User: How does a small helical binder grip a surface crowded with carboxylates, interspersed with polar and hydrophobic side chains? The target is a 2Fe-2S ferredoxin-type domain-containing protein from Blastocystis.

Target sequence: MQAFCRLLPSAARRGACFANQVRRFGVEFTFKPAEGEEVEVECDAKENLLEVAQSNDVEIKSSCGGGGSCGECIVVFPKDIFDKLPKPGETETELLKKMNAAPTARLACQVKTCECFGGKVIEVPLVE

Starting minibinder: SLPLKHAYRMVYRYLGDDELADQILELMRRFDRKARGPDGERLMKAVRREFGKFNRAFIKARKAGDRALMRKLVIEFRARVRRLIQ

Predicted complex (target, then binder):
């Protein structure tokens, strides 16, 4: 298996080592904002969901800049995704309660993408 | 930066154009260096906007199987980001 993995400078950066990180097919899903058109995105797994949204010009309010303290970066998951995510911490849970968020809501800055997002729609509600 | 990393992945995965992929990788290094300077926040906002427009058009072109348009969109996106950082 490793017999043909010769490390040439440019080949190692594109072919052998870096390609291992990009070899998998990306995770494709859709952001559905409360206003405007749905935005299809493609990313890798385990990327910060708020950063993915921002990188694709999907507006999600975040006065704390992704620090997890403002409670504004609310997204709403389909239940099947929500149930698969790691449980939110106490701080996130308290913020979601204060914001009167939907039952399957999470803070985007506290969520990492996963393969389970494939083909699903993640809603971005209005934040009052 | 995440927008330029995504652009590189899209070229690598869907176009298989090593020269264009290398050009995006070089652009990412230059951008990241500039983004550590005093204009970093402004540059990050600008590249996110440009990538958003590019990404929406690229996904449509990919689903249509239009490889020529996909390549054109990458070249245009690269040119726009180069102008941001001179």
């Amino acid at each position: 298996m490793q017999a043909f993995c010769r490390l040439l400078p440019s080949a190692a950066r594109r072919g052998a080592c870096f390609a291992n990180q990009v070899r998998r097919f990306g995770v494709e899903f859709t952001f559905k904002p409360a206003e405007g058109e749905e935005v299809e995105v493609e990313c890798d797994a385990k990327e910060n969901l708020l950063e993915v949204a921002q990188s694709n010009d999907v507006e999600i309010k975040s006065s704390c800049g992704g620090g997890g303290s403002c409670g504004e970066c609310i997204v709403v998951f389909p239940k099947d995704i929500f149930d698969k995510l790691p449980k939110p911490g106490e701080t996130e849970t308290e913020l979601l309660k204060k914001m009167n968020a939907a039952p399957t809501a999470r803070l985007a800055c506290q969520v990492k993408t996963c393969e389970c997002f494939g083909g699903k729609v993640i809603e971005v509600p209005l934040v009052e | 930066s995440l927008p330029l990393k995504h652009a590189y992945r899209m070229v690598y995965r869907y176009l298989g154009d090593d020269e264009l992929a290398d050009q995006i990788l070089e652009l990412m290094r230059r951008f990241d260096r500039k983004a550590r300077g005093p204009d970093g926040e402004r540059l990050m906002k600008a590249v996110r906007r440009e990538f958003g427009k590019f990404n929406r058009a690229f996904i449509k072109a990919r689903k249509a199987g239009d490889r020529a348009l996909m390549r054109k969109l990458v070249i245009e996106f690269r040119a726009r980001v180069r102008r941001l950082i001179q």

Expert: Covering charged groups displaces their water, a cost that new interactions must repay. All structures and outcomes here are computed by a model and remain unconfirmed by measurement. Each trial is compared with the parent sequence, meaning the best design so far.

User: What happens if the binder takes D18N and N55Y?

Expert: The pair is computed to be strongly unfavorable. In helix 3, N55 hydrogen-bonds to target N56, while D18 in helix 2 only grazes target R14. Tyrosine may be too bulky, but the variant cannot be placed reliably, and neither swap is isolated.

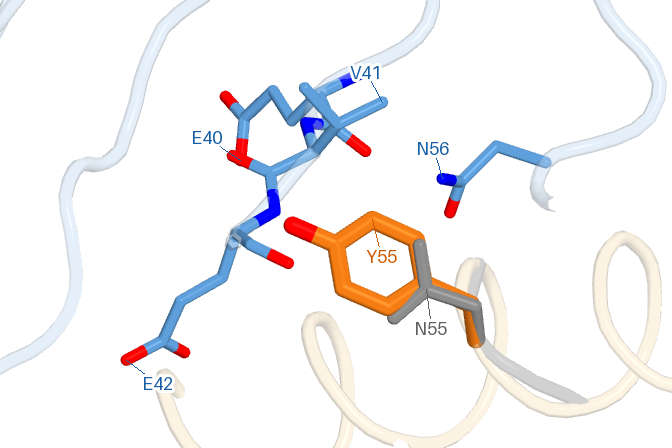
N55Y overlaid on the parent pose near target E40, E42 and N56, with the old side chain gray, the new orange and the target blue. In every panel, a dashed line is a polar contact in that particular model; the text follows the consensus of the predictions, so the two can differ.

User: And R56F, in helix 3?

Expert: It is predicted to diminish binding. Phenylalanine cannot keep arginine's salt bridge to target D57, and a hydrophobic ring may suit these polar surroundings poorly, though its placement is uncertain.

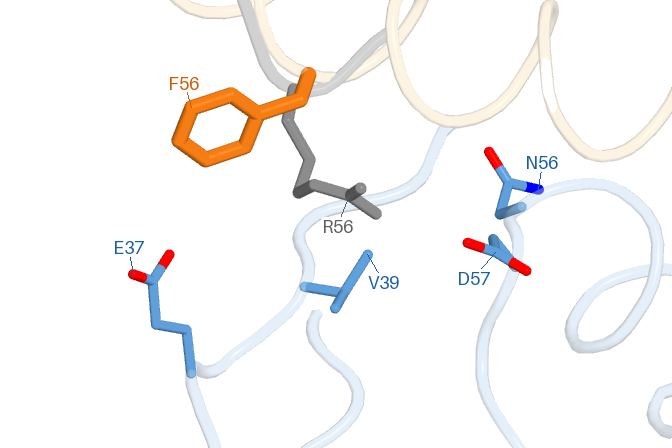
R56F near target E37, V39, N56 and D57.

User: What about G52N, in the same helix?

Expert: This swap is computed to be unfavorable. Glycine lightly touches target S55, N56 and D57, so asparagine may lack room. No dependable pose confirms that.

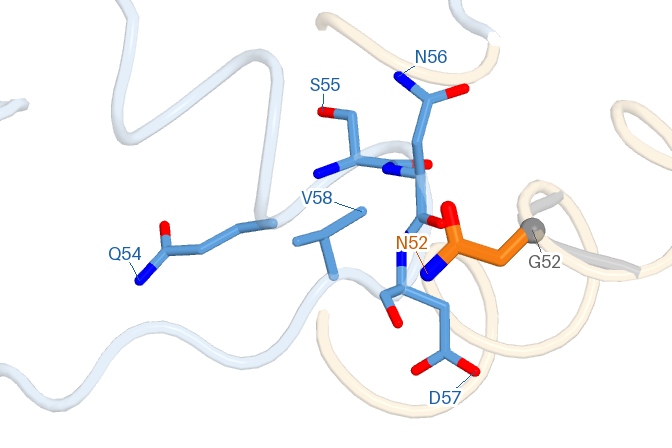
G52N on the parent pose, beside target S55, N56 and D57.

User: How do K5L and R49H fare?

Expert: Predicted binding is essentially unchanged, so neither is kept. In helix 1, L5 packs against target F18, whereas lysine skimmed target E47. In helix 3, H49 turns a faint contact with target D57 into a hydrogen bond. Losses elsewhere, including binder D22's salt bridge to target R14, may offset these gains.

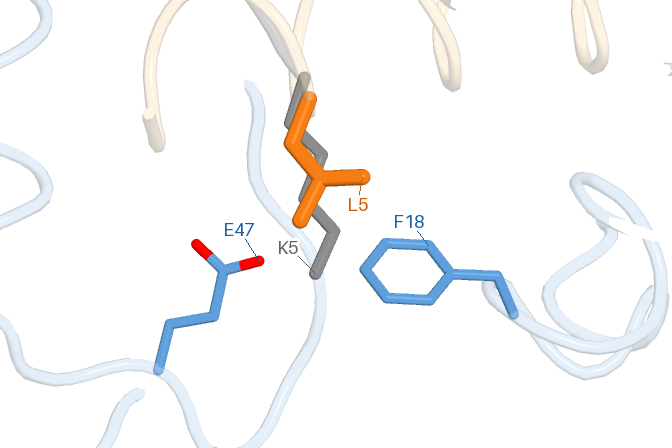
K5L with target F18 and E47.

User: What does Y8L do?

Expert: It is computed to be neutral. Leucine gives up most of this helix 1 tyrosine's packing against target F18, suggesting that the ring is dispensable.

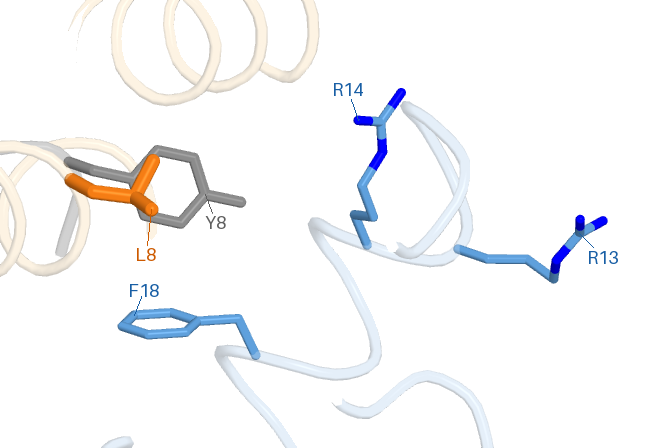
Y8L near target R13, R14 and F18.

User: Suppose helix 1 takes L2I, R13A and Y14D.

Expert: Together they are predicted to diminish binding, and the pose becomes uncertain. In the parent sequence, L2 rests against target E51, binder R13 bonds to the target backbone and pairs with target E42 and D44, and Y14 hydrogen-bonds to target E42. Removing a positive charge and adding a negative one beside those acids is a plausible cause.

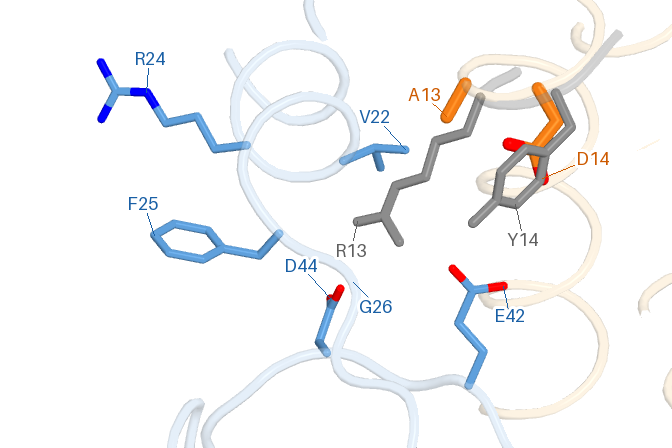
R13A and Y14D near target V22, R24, E42 and D44.

User: And R13Y with R62L?

Expert: That trial is computed to be highly unfavorable. It removes the arginines that pair helix 1 with target E42 and D44, and helix 3 with target E28. Lost charge pairing may be responsible, but there is no trustworthy structure and no way to divide the blame.

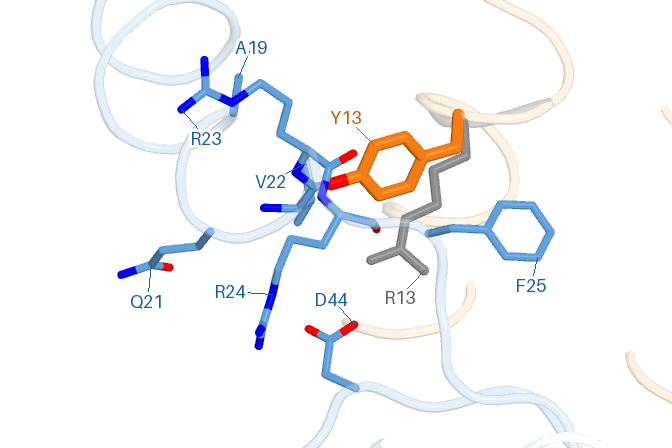
R13Y on the parent pose, near target V22, R24, F25 and D44.

User: What of H6L, R29Q and K63L?

Expert: The combination is predicted to diminish binding, with no settled pose. Binder H6 touches target C43 and hydrogen-bonds to target E47, while K63 pairs with target E28 and E40. Leucines cannot make those polar interactions, which may outweigh relieving the repulsion between binder R29 and target R13.

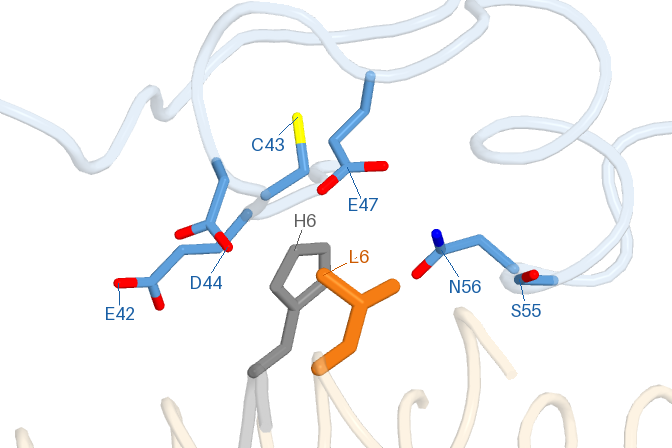
H6L near target C43, D44 and E47.

User: How about R49L alone?

Expert: The prediction hardly moves. Arginine and leucine both merely brush target D57, so this charge seems to contribute little.

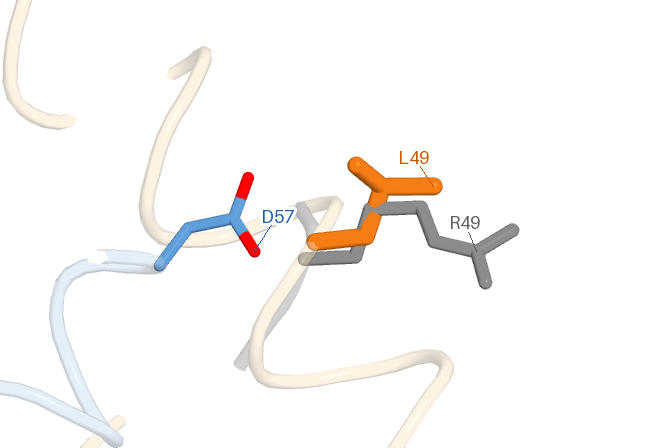
R49L beside target D57.

User: And R56H?

Expert: It is computed to be neutral. The salt bridge to target D57 disappears, and histidine finds no lasting partner. That bridge therefore looks expendable, and the R56F penalty more likely reflects phenylalanine's size or hydrophobicity.

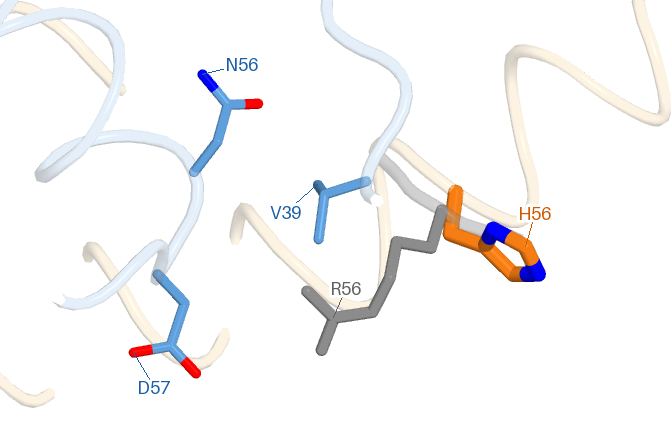
R56H near target V39, N56 and D57.

User: What follows from L2I, K5S and H6Q?

Expert: Predicted binding stays level, and the starting design remains the parent sequence. The binder shifts, moving position 2 from target E51 to V52 and S55, while S5 has no stable contact. Q6 exchanges histidine's partners for packing against target V41 and E42 and a hydrogen bond to target N56, apparently an even trade.

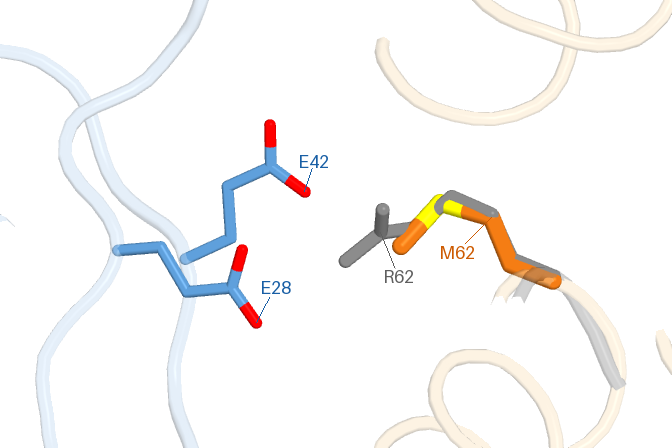
H6Q and L2I near target V41, E42, V52, S55 and N56.

User: What does M10R do in helix 1?

Expert: It is predicted to boost binding greatly, and it enters the parent sequence. Methionine has no consistent target contact, whereas arginine lies against target E42 and forms a salt bridge with it. Its long, positive side chain seems to bring an idle position within reach of the acidic strand.

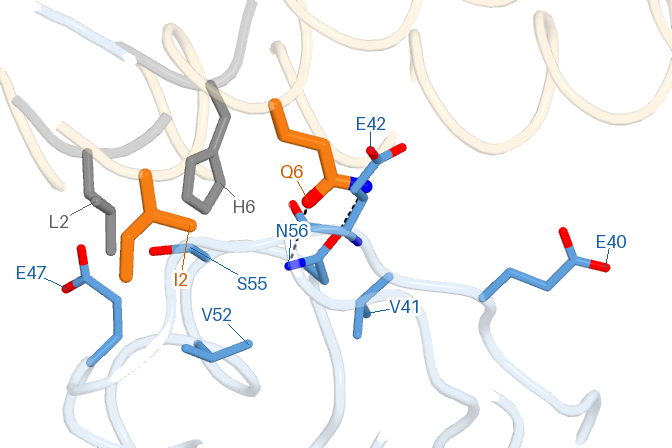
M10R with target E42.

User: From there, what about R10I, D18E and M28F?

Expert: These are computed to be strongly unfavorable. The pose shifts, and I10 loses arginine's hold on target E42. In helix 2, F28 lacks methionine's packing against target F18, and E18 loses faint contacts with target S10 and A11. Given the M10R result, the missing arginine probably accounts for much of this.

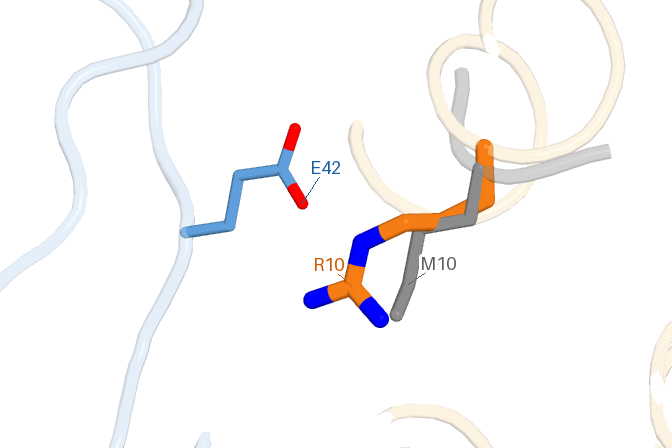
""



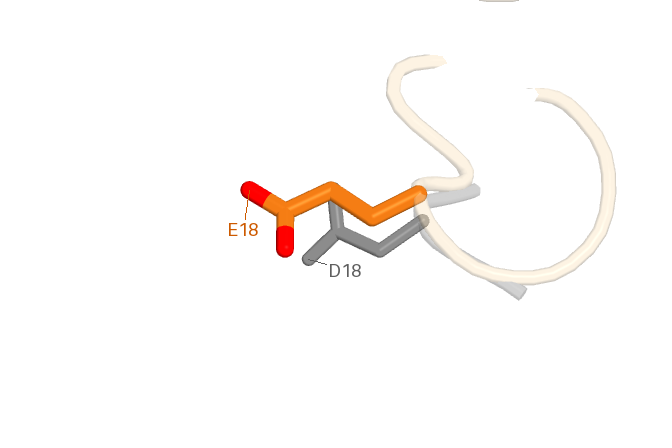
D18E, with the old binder laid onto the new pose and no target residue close enough to draw.

User: And G16W, in the loop after helix 1?

Expert: It is predicted to diminish binding. Neither residue contacts the target consistently, so the contacts offer no explanation. The loop may need glycine's flexibility.

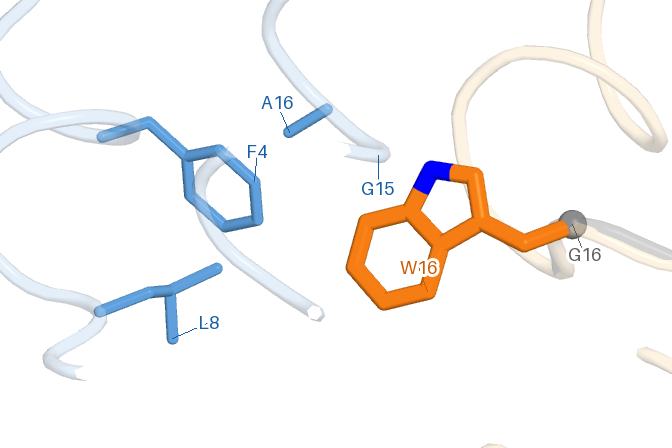
G16W near target F4, L8, G15 and A16, with the old binder laid onto the new pose.

User: How do H6W and F51Y fare?

Expert: The pair is computed to be favorable, and both carry forward. W6 keeps histidine's contact with target C43 and hydrogen bond to target E47, while spreading across target F25, V52 and S55. Its indole offers both a broad surface and an NH donor. Binder R9, R10 and R13 also engage target F25, although R13 loses its bridge to target E42. Y51, like phenylalanine, sits against target N56.

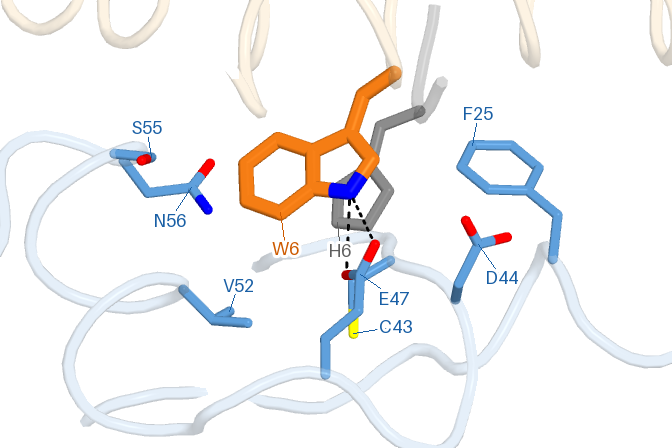
H6W among target F25, C43, E47, V52 and S55.

User: What if W6H is then made alone?

Expert: The reversal is predicted to diminish binding sharply. Histidine still hydrogen-bonds to target E47, but the wider packing and the arginines' contacts with target F25 vanish. Because Y51 remains, this points to tryptophan as the source of the preceding gain, and W6 stays.

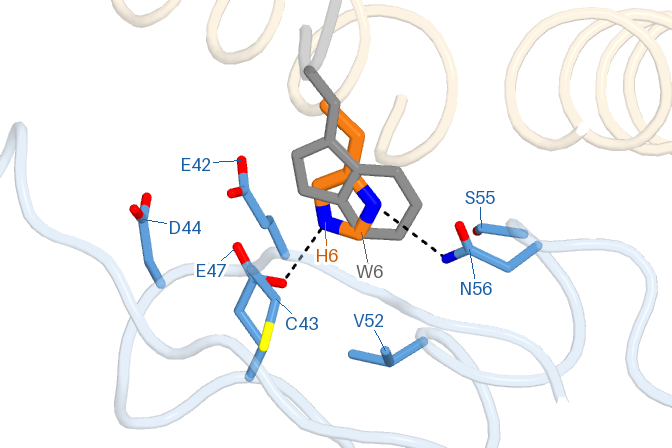
W6H near target C43, E47, V52 and N56.

User: What about Y12L, R48V and G52A?

Expert: They are predicted to boost binding, and all join the parent sequence. L12 preserves tyrosine's packing against target F18. Position 48 moves from target Q54 and S55 to S55 and D57, while A52 only grazes target N56 and D57. Binder Y51 and N55 lose contacts with target N56, so the contacts do not clearly explain the gain. Alanine may steady helix 3 where asparagine would crowd, but no swap is isolated.

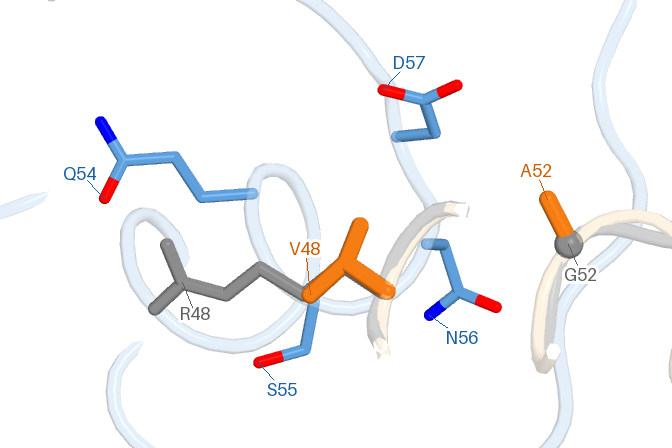
R48V and G52A near target Q54, S55, N56 and D57, with the old binder laid onto the new pose.

User: And R9G with D18E?

Expert: Computed binding is about the same, and neither is kept. Glycine loses arginine's packing against target F25 and salt bridge to target D44, while position 18 stays unengaged. The pose shifts and binder R13 pairs with target D44, perhaps compensating.

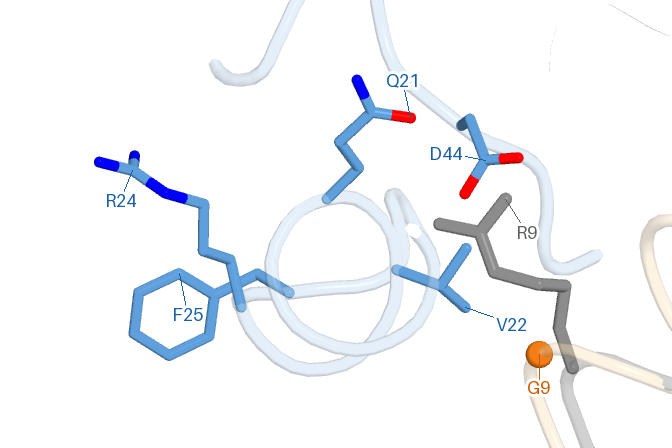
R9G near target V22, F25 and D44.

User: Which design is best overall, and what does this target want?

Expert: The best carries H6W, M10R, Y12L, R48V, F51Y and G52A. It is computed to be far more favorable than the start, with a confidently modelled interface.

Final minibinder: SLPLKWAYRRVLRYLGDDELADQILELMRRFDRKARGPDGERLMKAVVREYAKFNRAFIKARKAGDRALMRKLVIEFRARVRRLIQ

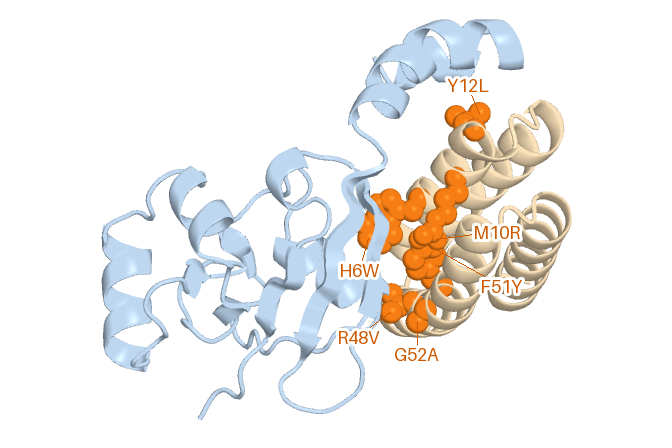
The final complex, with the target pale blue, the binder pale orange and the changed side chains as orange spheres.

The predictions favor an interface led by helix 1. The clearest preferences are tryptophan at position 6, packing around target F25 and V52 while donating a hydrogen bond to target E47, and arginine at position 10, pairing with target E42. Evidence from combined swaps also supports keeping binder R13 against target F25, Y14 bonded to target E42, and R62 and K63 opposite target E28 and E40. Leucine suffices at position 12 against target F18, and valine at 48 and alanine at 52 fit beside target D57.

The predictions disfavor stripping the positive charges that face the acidic strands, and they argue against asparagine at 52, phenylalanine at 56, tryptophan at 16 and, less certainly, aspartate at 14 or tyrosine at 55. Arginines at 9, 49 and 56 appear replaceable, so the modelled benefit of a positive charge depends on where it sits.